The binder covers a patch of strands and neighbouring loops on Replication factor A protein 3 from Pucciniales, a surface that mixes charged and hydrophobic side chains. All structures and binding effects described here come from computation rather than measurement.

Target: MDAPTPRINSSMLPNYIGRVVRISGKLISLQTEAVIESTDGGQITVIVAPNSLIGSDTFLEIIGKVESDNTIREMDTCNFGENYDLQLAQAVVEITNNPMFVSKQHPCFDLS

Starting nanobody: QVQLVESGGGLVQSGDSLRLSCTASGRTGGIDFMGWYRQAPGKRRELVADITRGGTTAYADSVKGRFTISRDNTKDTVYLQMNSLKPEDTAVYYCNAARFSDGAAYWGKGTQVTVSS

Structure prediction before any mutation:
Amino acid sequence: MDAPTPRINSSMLPNYIGRVVRISGKLISLQTEAVIESTDGGQITVIVAPNSLIGSDTFLEIIGKVESDNTIREMDTCNFGENYDLQLAQAVVEITNNPMFVSKQHPCFDLS
Amino acid sequence: QVQLVESGGGLVQSGDSLRLSCTASGRTGGIDFMGWYRQAPGKRRELVADITRGGTTAYADSVKGRFTISRDNTKDTVYLQMNSLKPEDTAVYYCNAARFSDGAAYWGKGTQVTVSS
């Protein structure tokens, strides 16, 4: 049985190098690469896929592979428009990575 | 579970070539990425190169043009051809496999590559 891909934020990236993760955030800039502000306020560089759905809209979730402590490679993107609650998204990250609450959420792998 | 077995590391001189290989065994279905990360003393592990099942490659800027990654999906094996090696390439090289469906990552034990001047 597959566990869900973990949802993380910018401060957790060093612990997830080489893994596929989900990161929600706010689009800051989009050029050759994208920069997002994740749910903890830190910035993440996104290496954009050729057929990326990253747009000019404010909020998104990136599914991607962590290449370094500040960079992910986009595999997929969900755009959330203007009405996304980053405070709630951060709470989900905190809950899904807290062992006390794991049995009441979708399972995720140990973060240490 | 997925096991990764690396080979091909060693001690070489600047300008030499090495070829690393890594074979995955076990529950290899659904592995989307295979590749190589490296870790030099006092530094964090960083991407060297990876390749998807479909053949799309990515390289660190520091190795572009010198290293070539390739993959044989029928053998679940990834290769890293390292040409024009520099002392700065000295590190432990780790094979990595990553699955999209559960975000799992698997790592080999690492193979030392040492490039002397």

Residues are numbered sequentially along each chain, without an antibody numbering scheme. Mutations are always in the binder, and each variant is built on the running best, initially the starting nanobody.

## Variant 1

Binder Phe33 and Phe100 both rest on the target's Val20 and Met75, while Asp102 lies near the target's like-charged Asp2. Would F33Y/F100K/D102N hurt binding?

Yes, it's predicted to hurt. No reliable binding pose emerges. Lysine may be unwelcome on this hydrophobic patch, though its effect isn't isolated.

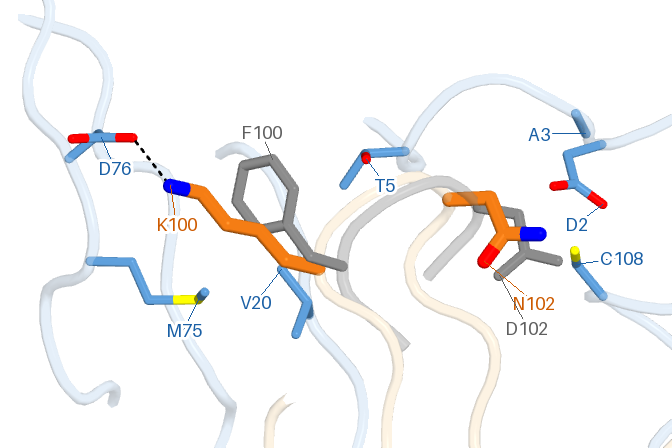
F100K/D102N near target Asp2, Val20 and Met75, with old side chains gray, new ones orange and target residues blue. Here and below, any dashes link polar atoms that lie close in one sampled model; a bond that most other predictions lack is treated as absent in the text.

## Variant 2

Binder Phe33 also touches target Lys65, and Asn96 hydrogen-bonds to that lysine and the Gly18 backbone. Is F33I/N96D a stronger or weaker binder than the running best?

Much weaker, by prediction, with no dependable pose. Aspartate lacks asparagine's hydrogen-bond donor, which the target backbone may need.

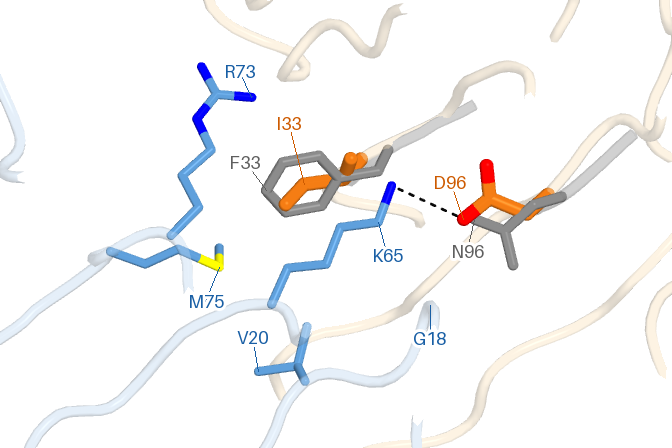
F33I/N96D beside target Gly18, Val20 and Lys65.

## Variant 3

Binder Asp50 pairs with target Lys65, Ala58 touches Arg73, Asp102 sits near Asp2, and Gly103's backbone bonds to Arg19. How does D50E/A58G/D102G/G103F affect recognition?

Predicted recognition suffers badly, and the pose becomes uncertain. A lengthened acid or a ring replacing glycine could each disturb the fit.

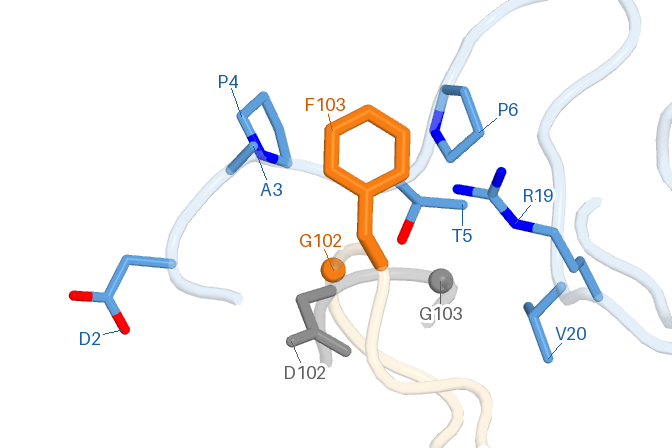
G103F/D102G near target Asp2, Pro6 and Arg19.

## Variant 4

Binder Phe33 lies against target Val20, Lys65 and Met75, Ser101 grazes Ala3 and Thr5, and Asp102 faces Asp2. Would F33Y/S101R/D102N hurt binding?

No, likely no real effect. Tyr33 loses target Val20, Arg101's backbone bonds to Thr5, and Asn102 meets Asp2 without repulsion. Since F33Y and D102N are tolerated here, F100K becomes the main suspect in variant 1.

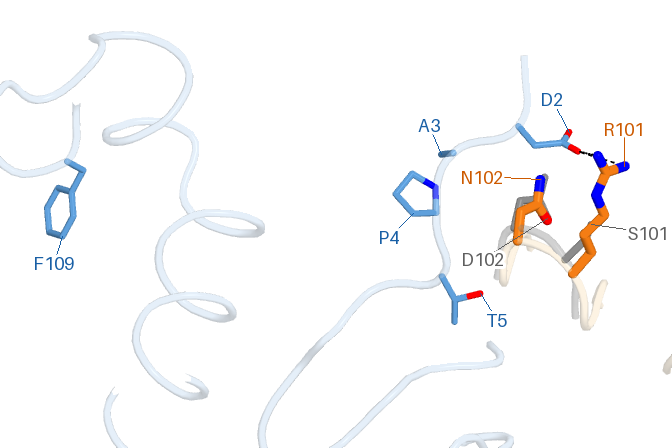
D102N/S101R beside target Asp2, Ala3 and Thr5.

## Variant 5

Binder Ser101 only brushes the target, while Gly103 bonds through its backbone to target Arg19. Is S101G/G103R stronger or weaker than the running best?

Weaker, as modelled. Arg103 keeps the backbone bond and reaches target Ala3, but brings positive charge close to Arg19, a plausible cost.

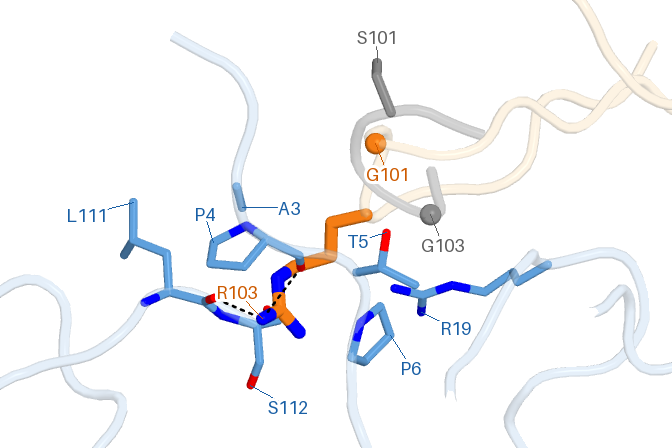
G103R/S101G near target Ala3, Thr5 and Arg19.

## Variant 6

Binder Arg99 skims target Val20. Phe100 contacts Val20, Ile63 and Met75, and its backbone bonds to Thr5. What does R99S/F100A do to recognition?

Predicted recognition improves, and this becomes the running best. Ser99 and Ala100 touch the target only lightly, so contacts don't explain the gain. Smaller side chains may let the CDR3 loop settle more comfortably.

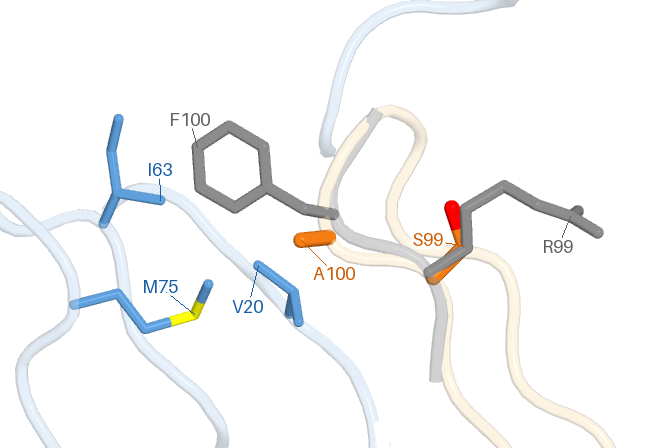
F100A/R99S near target Val20, Ile63 and Met75.

## Variant 7

Binder Ala58 rests on target Arg73, and Ala105 on Arg19. Would A58Y/A105G hurt binding?

No, little change is predicted, and the pair isn't kept. Tyr58 adds contact with target Ile47, while Gly105 largely lets go of Arg19, so gain and loss may cancel.

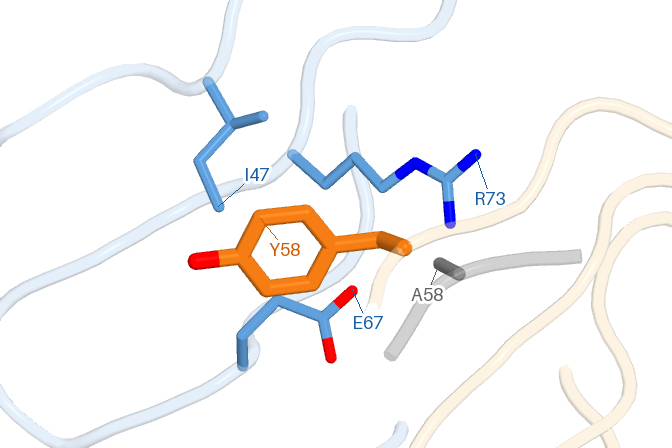
A58Y beside target Ile47, Glu67 and Arg73.

## Variant 8

Binder Phe33 touches target Lys65 and Met75, Tyr59 grazes Arg73, Ser101's backbone bonds to Thr5, and Asp102 is near Asp2. Is F33W/Y59N/S101R/D102N stronger or weaker than the running best?

Far weaker, the prediction says, although Trp33 reaches target Val20 and Asn102 hydrogen-bonds to Asp2. Asn59 makes no lasting contact. These changes hardly explain the drop; tryptophan's bulk or the loss of Tyr59's support for its loop might.

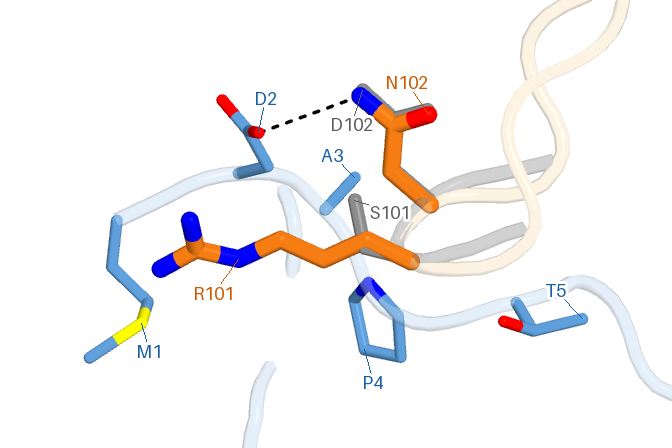
D102N/S101R near target Met1, Asp2 and Thr5.

## Variant 9

Binder Thr56 and Ala104 have no consistent target contact, while Ala58 touches target Arg73 and Ala105 touches Arg19. How does T56N/A58Y/A104E/A105G affect recognition?

Recognition improves in the model, and all four mutations carry forward. Asn56 meets target Pro50 and bonds through its backbone to Arg73, Tyr58 reaches Ile47, and Glu104 lies loosely by Arg19. Since A58Y/A105G alone was neutral, the gain appears to need T56N, A104E or both.

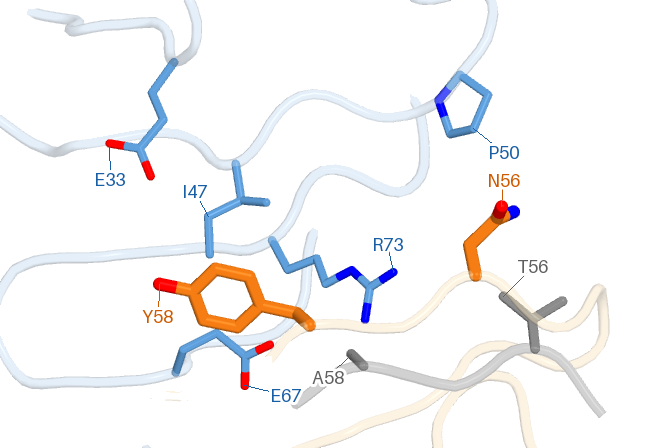
A58Y/T56N beside target Ile47, Pro50 and Arg73.

## Variant 10

Binder Asp50 now forms salt bridges with target Lys65 and Arg73, and Gly105 skims Gly18 and Arg19. Would D50E/G105A hurt binding?

Yes, it's predicted to hurt badly. Glu50 keeps both bridges, but the backbone bond to Arg73 goes, as do binder Tyr37's hydrogen bonds to target Lys65, Val66 and Glu67. Ala105 was present in earlier running bests, so the longer acid probably upsets this network.

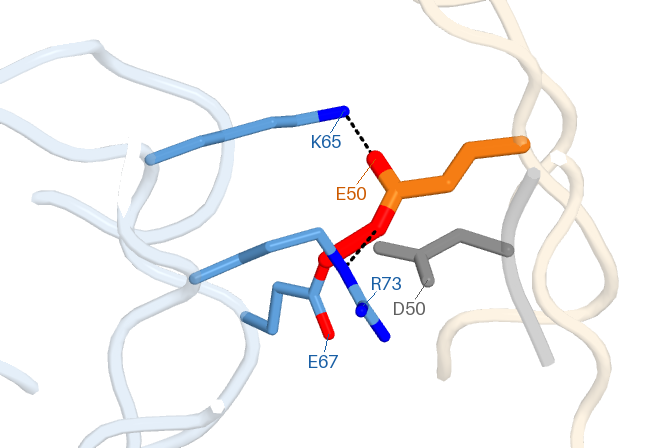
D50E among target Lys65, Glu67 and Arg73.

## Variant 11

Binder Phe33 spans target Val20, Lys65, Arg73 and Met75, and Gly103 retains its backbone bond to Arg19. Is F33L/G103L stronger or weaker than the running best?

Much weaker, by prediction, with no credible pose. A side chain at 103 may crowd the loop against the target, although F33L could contribute.

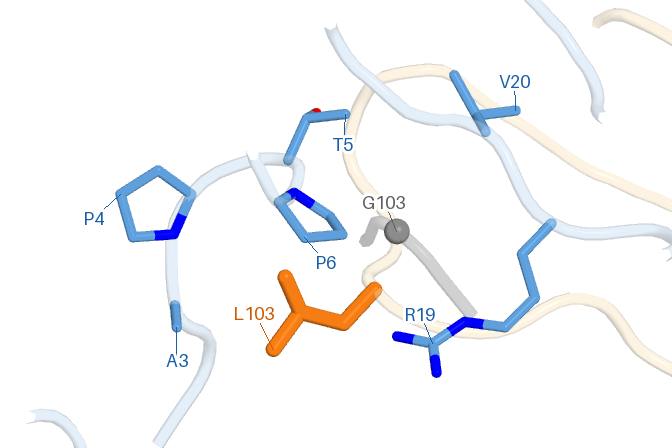
G103L near target Thr5, Pro6 and Arg19.

## Variant 12

Binder Tyr58 contacts target Ile47 and Arg73, Ser99 grazes Val20, and Ser101 and Asp102 hold no regular contact. What does Y58A/S99R/S101R/D102N do to recognition?

Predicted recognition suffers. Arg101 and Asn102 both bond to target Asp2, but Ala58 loses Ile47, and binder Tyr37 and Asp50 each lose a hydrogen bond. Gains at the target's presumably mobile N-terminus seem not to repay losses on its strands.

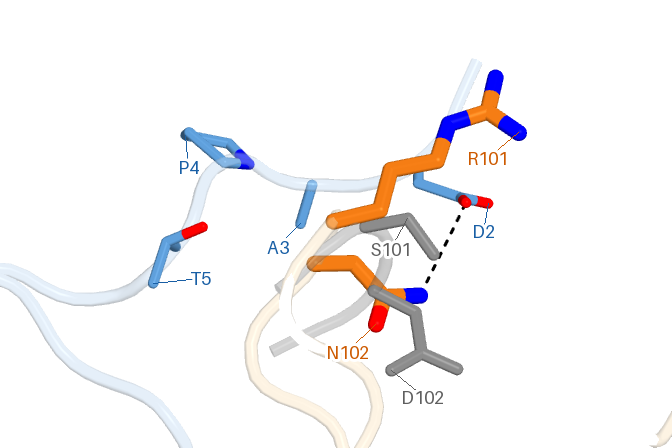
D102N/S101R beside target Asp2, Pro4 and Thr5.

## Variant 13

Binder Phe33 covers target Val20, Lys65, Arg73 and Met75, while Gly105 lightly touches Gly18 and Arg19. Would F33Y/G105T hurt binding?

Yes, a large loss is predicted. Tyr33 keeps the same partners, and Thr105 bonds to the target's Gly18 backbone. However, binder Asn96 loses its own bond there, and Tyr37 loses its bond to target Lys65. Threonine may be displacing a better partner.

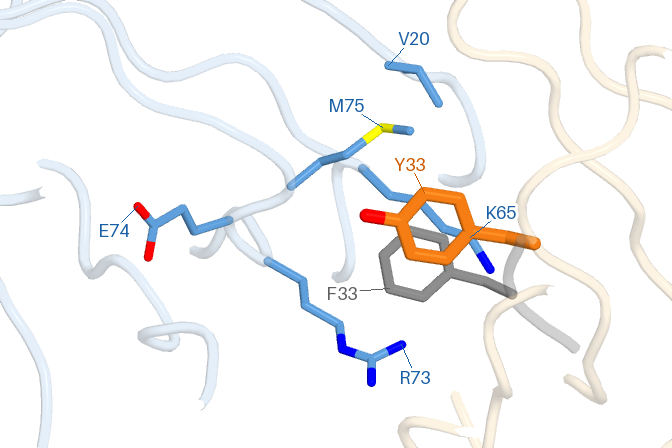
F33Y among target Val20, Lys65, Arg73 and Met75.

## Variant 14

Binder Phe33 has those same partners, Asn56 touches target Pro50 and Arg73, and Glu104 and Gly105 brush Arg19. Is F33V/N56D/E104A/G105T stronger or weaker than the running best?

Weaker, as computed. Asp56 gains a salt bridge to target Arg73, but the backbone bonds to it from binder positions 50 and 56 disappear. Val33 loses Val20, and Thr105 leans on Arg19. The bridge may not offset these shifts, but no single culprit stands out.

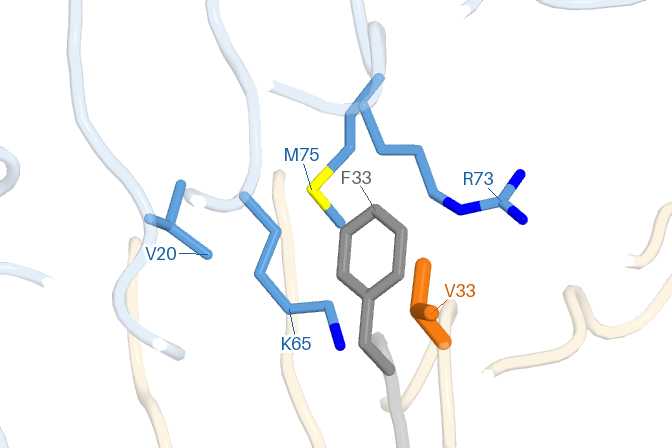
F33V near target Val20, Lys65, Arg73 and Met75.

## Variant 15

Binder Asn96 hydrogen-bonds to target Gly18 and Lys65, and Gly103 to Arg19. How does N96D/G103R affect recognition?

Modelled recognition suffers severely, leaving no trustworthy pose. G103R still allowed one in variant 5, so suspicion falls on N96D and its missing donor, as in variant 2.

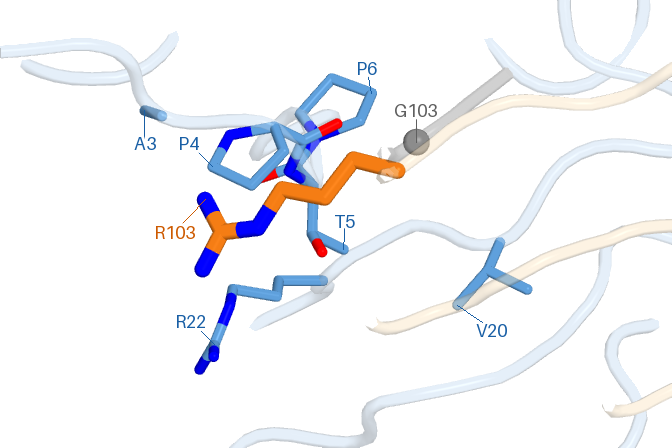
G103R, laid onto the earlier design's pose, near target Thr5, Pro6 and Arg22.

## Variant 16

Binder Asp50 bridges target Lys65 and Arg73 while lying near Glu67, and Gly103 bonds to Arg19. Would D50N/G103D hurt binding?

Yes, it's predicted to hurt greatly, and the pose is unresolved. Asparagine would relieve repulsion from Glu67 but surrender both salt bridges. Aspartate at 103 may not fit, despite the nearby positive charge.

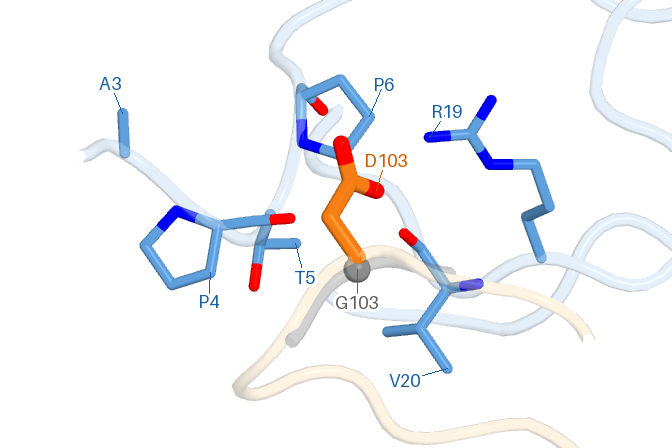
G103D, laid onto the earlier design's pose, near target Pro6, Arg19 and Val20.

## Variant 17

Binder Phe33 touches target Val20, Lys65, Arg73 and Met75, Asn56 meets Pro50 and Arg73, and Thr57 grazes Arg73. Is F33V/N56W/T57D stronger or weaker than the running best?

Stronger, by prediction, and it becomes the running best. Trp56 spreads over target Ile47, Val48, Ala49, Pro50 and Arg73, keeping the backbone bond to Arg73. Val33 retains only Lys65 and Arg73, and Asp57 stays peripheral. The broad ring on a mostly hydrophobic patch is the likeliest source of the gain, though it isn't tested alone.

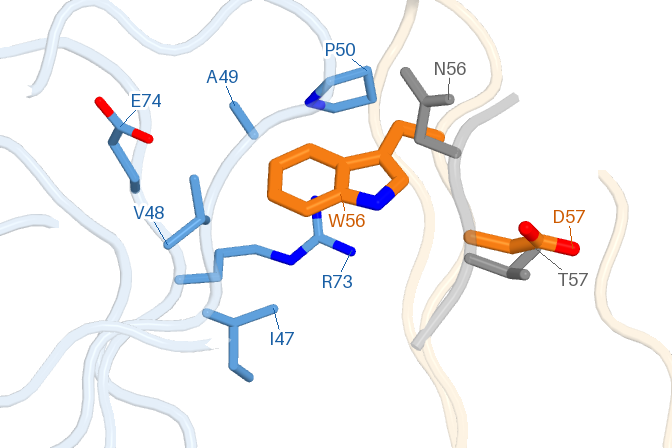
N56W/T57D beside target Ile47, Val48, Ala49, Pro50 and Arg73.

## Variant 18

Binder Asn96 bonds to target Gly18 and Lys65, Ala97 and Ser99 skim Gly18 and Val20 respectively, and Gly103 bonds to Arg19. What does N96A/A97I/S99G/G103A do to recognition?

Predicted recognition falls sharply, with no convincing pose. Alanine cannot make Asn96's side-chain hydrogen bonds, and the other mutations may reshape CDR3.

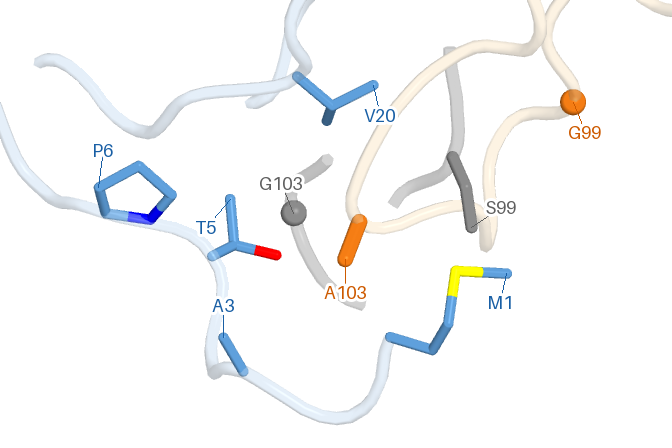
G103A/S99G near target Thr5, Pro6 and Val20.

## Variant 19

Binder Ser99, Asp102 and Gly105 lightly touch target Val20, Ala3 and Arg19 respectively, and Gly103 holds its backbone bond. Would S99T/D102S/G103D/G105R hurt binding?

Yes, it's predicted to hurt badly, and no clear pose forms. Replacing both glycines may restrict the loop, and Arg105 would probably face the target's like-charged Arg19.

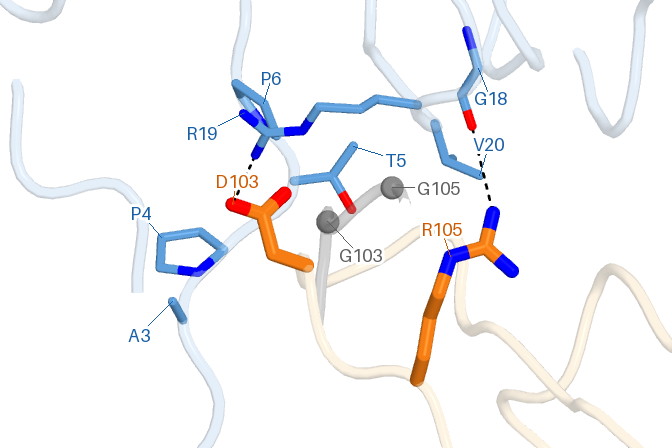
G103D/G105R near target Pro6, Gly18 and Arg19.

## What this target wants

The best design overall is variant 17, which carries F33V/T56W/T57D/A58Y/R99S/F100A/A104E/A105G relative to the start. Its predicted binding is far better than the starting nanobody's, and its modelled interface is well defined.

Final nanobody: QVQLVESGGGLVQSGDSLRLSCTASGRTGGIDVMGWYRQAPGKRRELVADITRGGWDYYADSVKGRFTISRDNTKDTVYLQMNSLKPEDTAVYYCNAASASDGEGYWGKGTQVTVSS

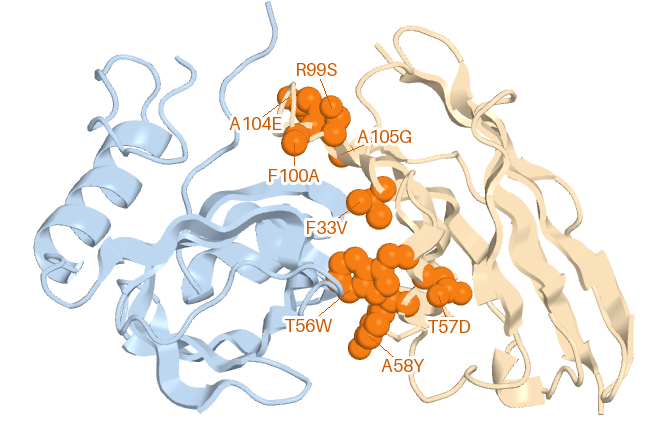
The whole final complex, with the target pale blue, the binder pale orange and side chains that differ from the start as orange spheres.

The predictions favor a precise polar network around the target's Lys65. Binder Asp50 supplies a short acid for Lys65 and Arg73, Asn96 an amide for Lys65 and the Gly18 backbone, and Tyr37 hydrogen bonds along Lys65 to Glu67. Unmutated framework residues support it, with binder Arg44 pairing with target Asp69, Leu47 resting on Glu67, and Trp107 on Ile17 and Gly18.

Beside that network, they favor aromatics at binder positions 56 and 58, over the target's Ile47 to Pro50 stretch. Position 33 accommodates phenylalanine or valine. CDR3 does best with small residues: Ser99, Ala100, glycine or alanine at 105, and Gly103 lying against target Arg19.

They disfavor lengthening or neutralizing Asp50, replacing Asn96, adding any tested side chain at 103, and putting threonine or arginine at 105, although these changes always came with other mutations. Extra bonds to the target's Asp2 bring no predicted improvement in any variant that makes them.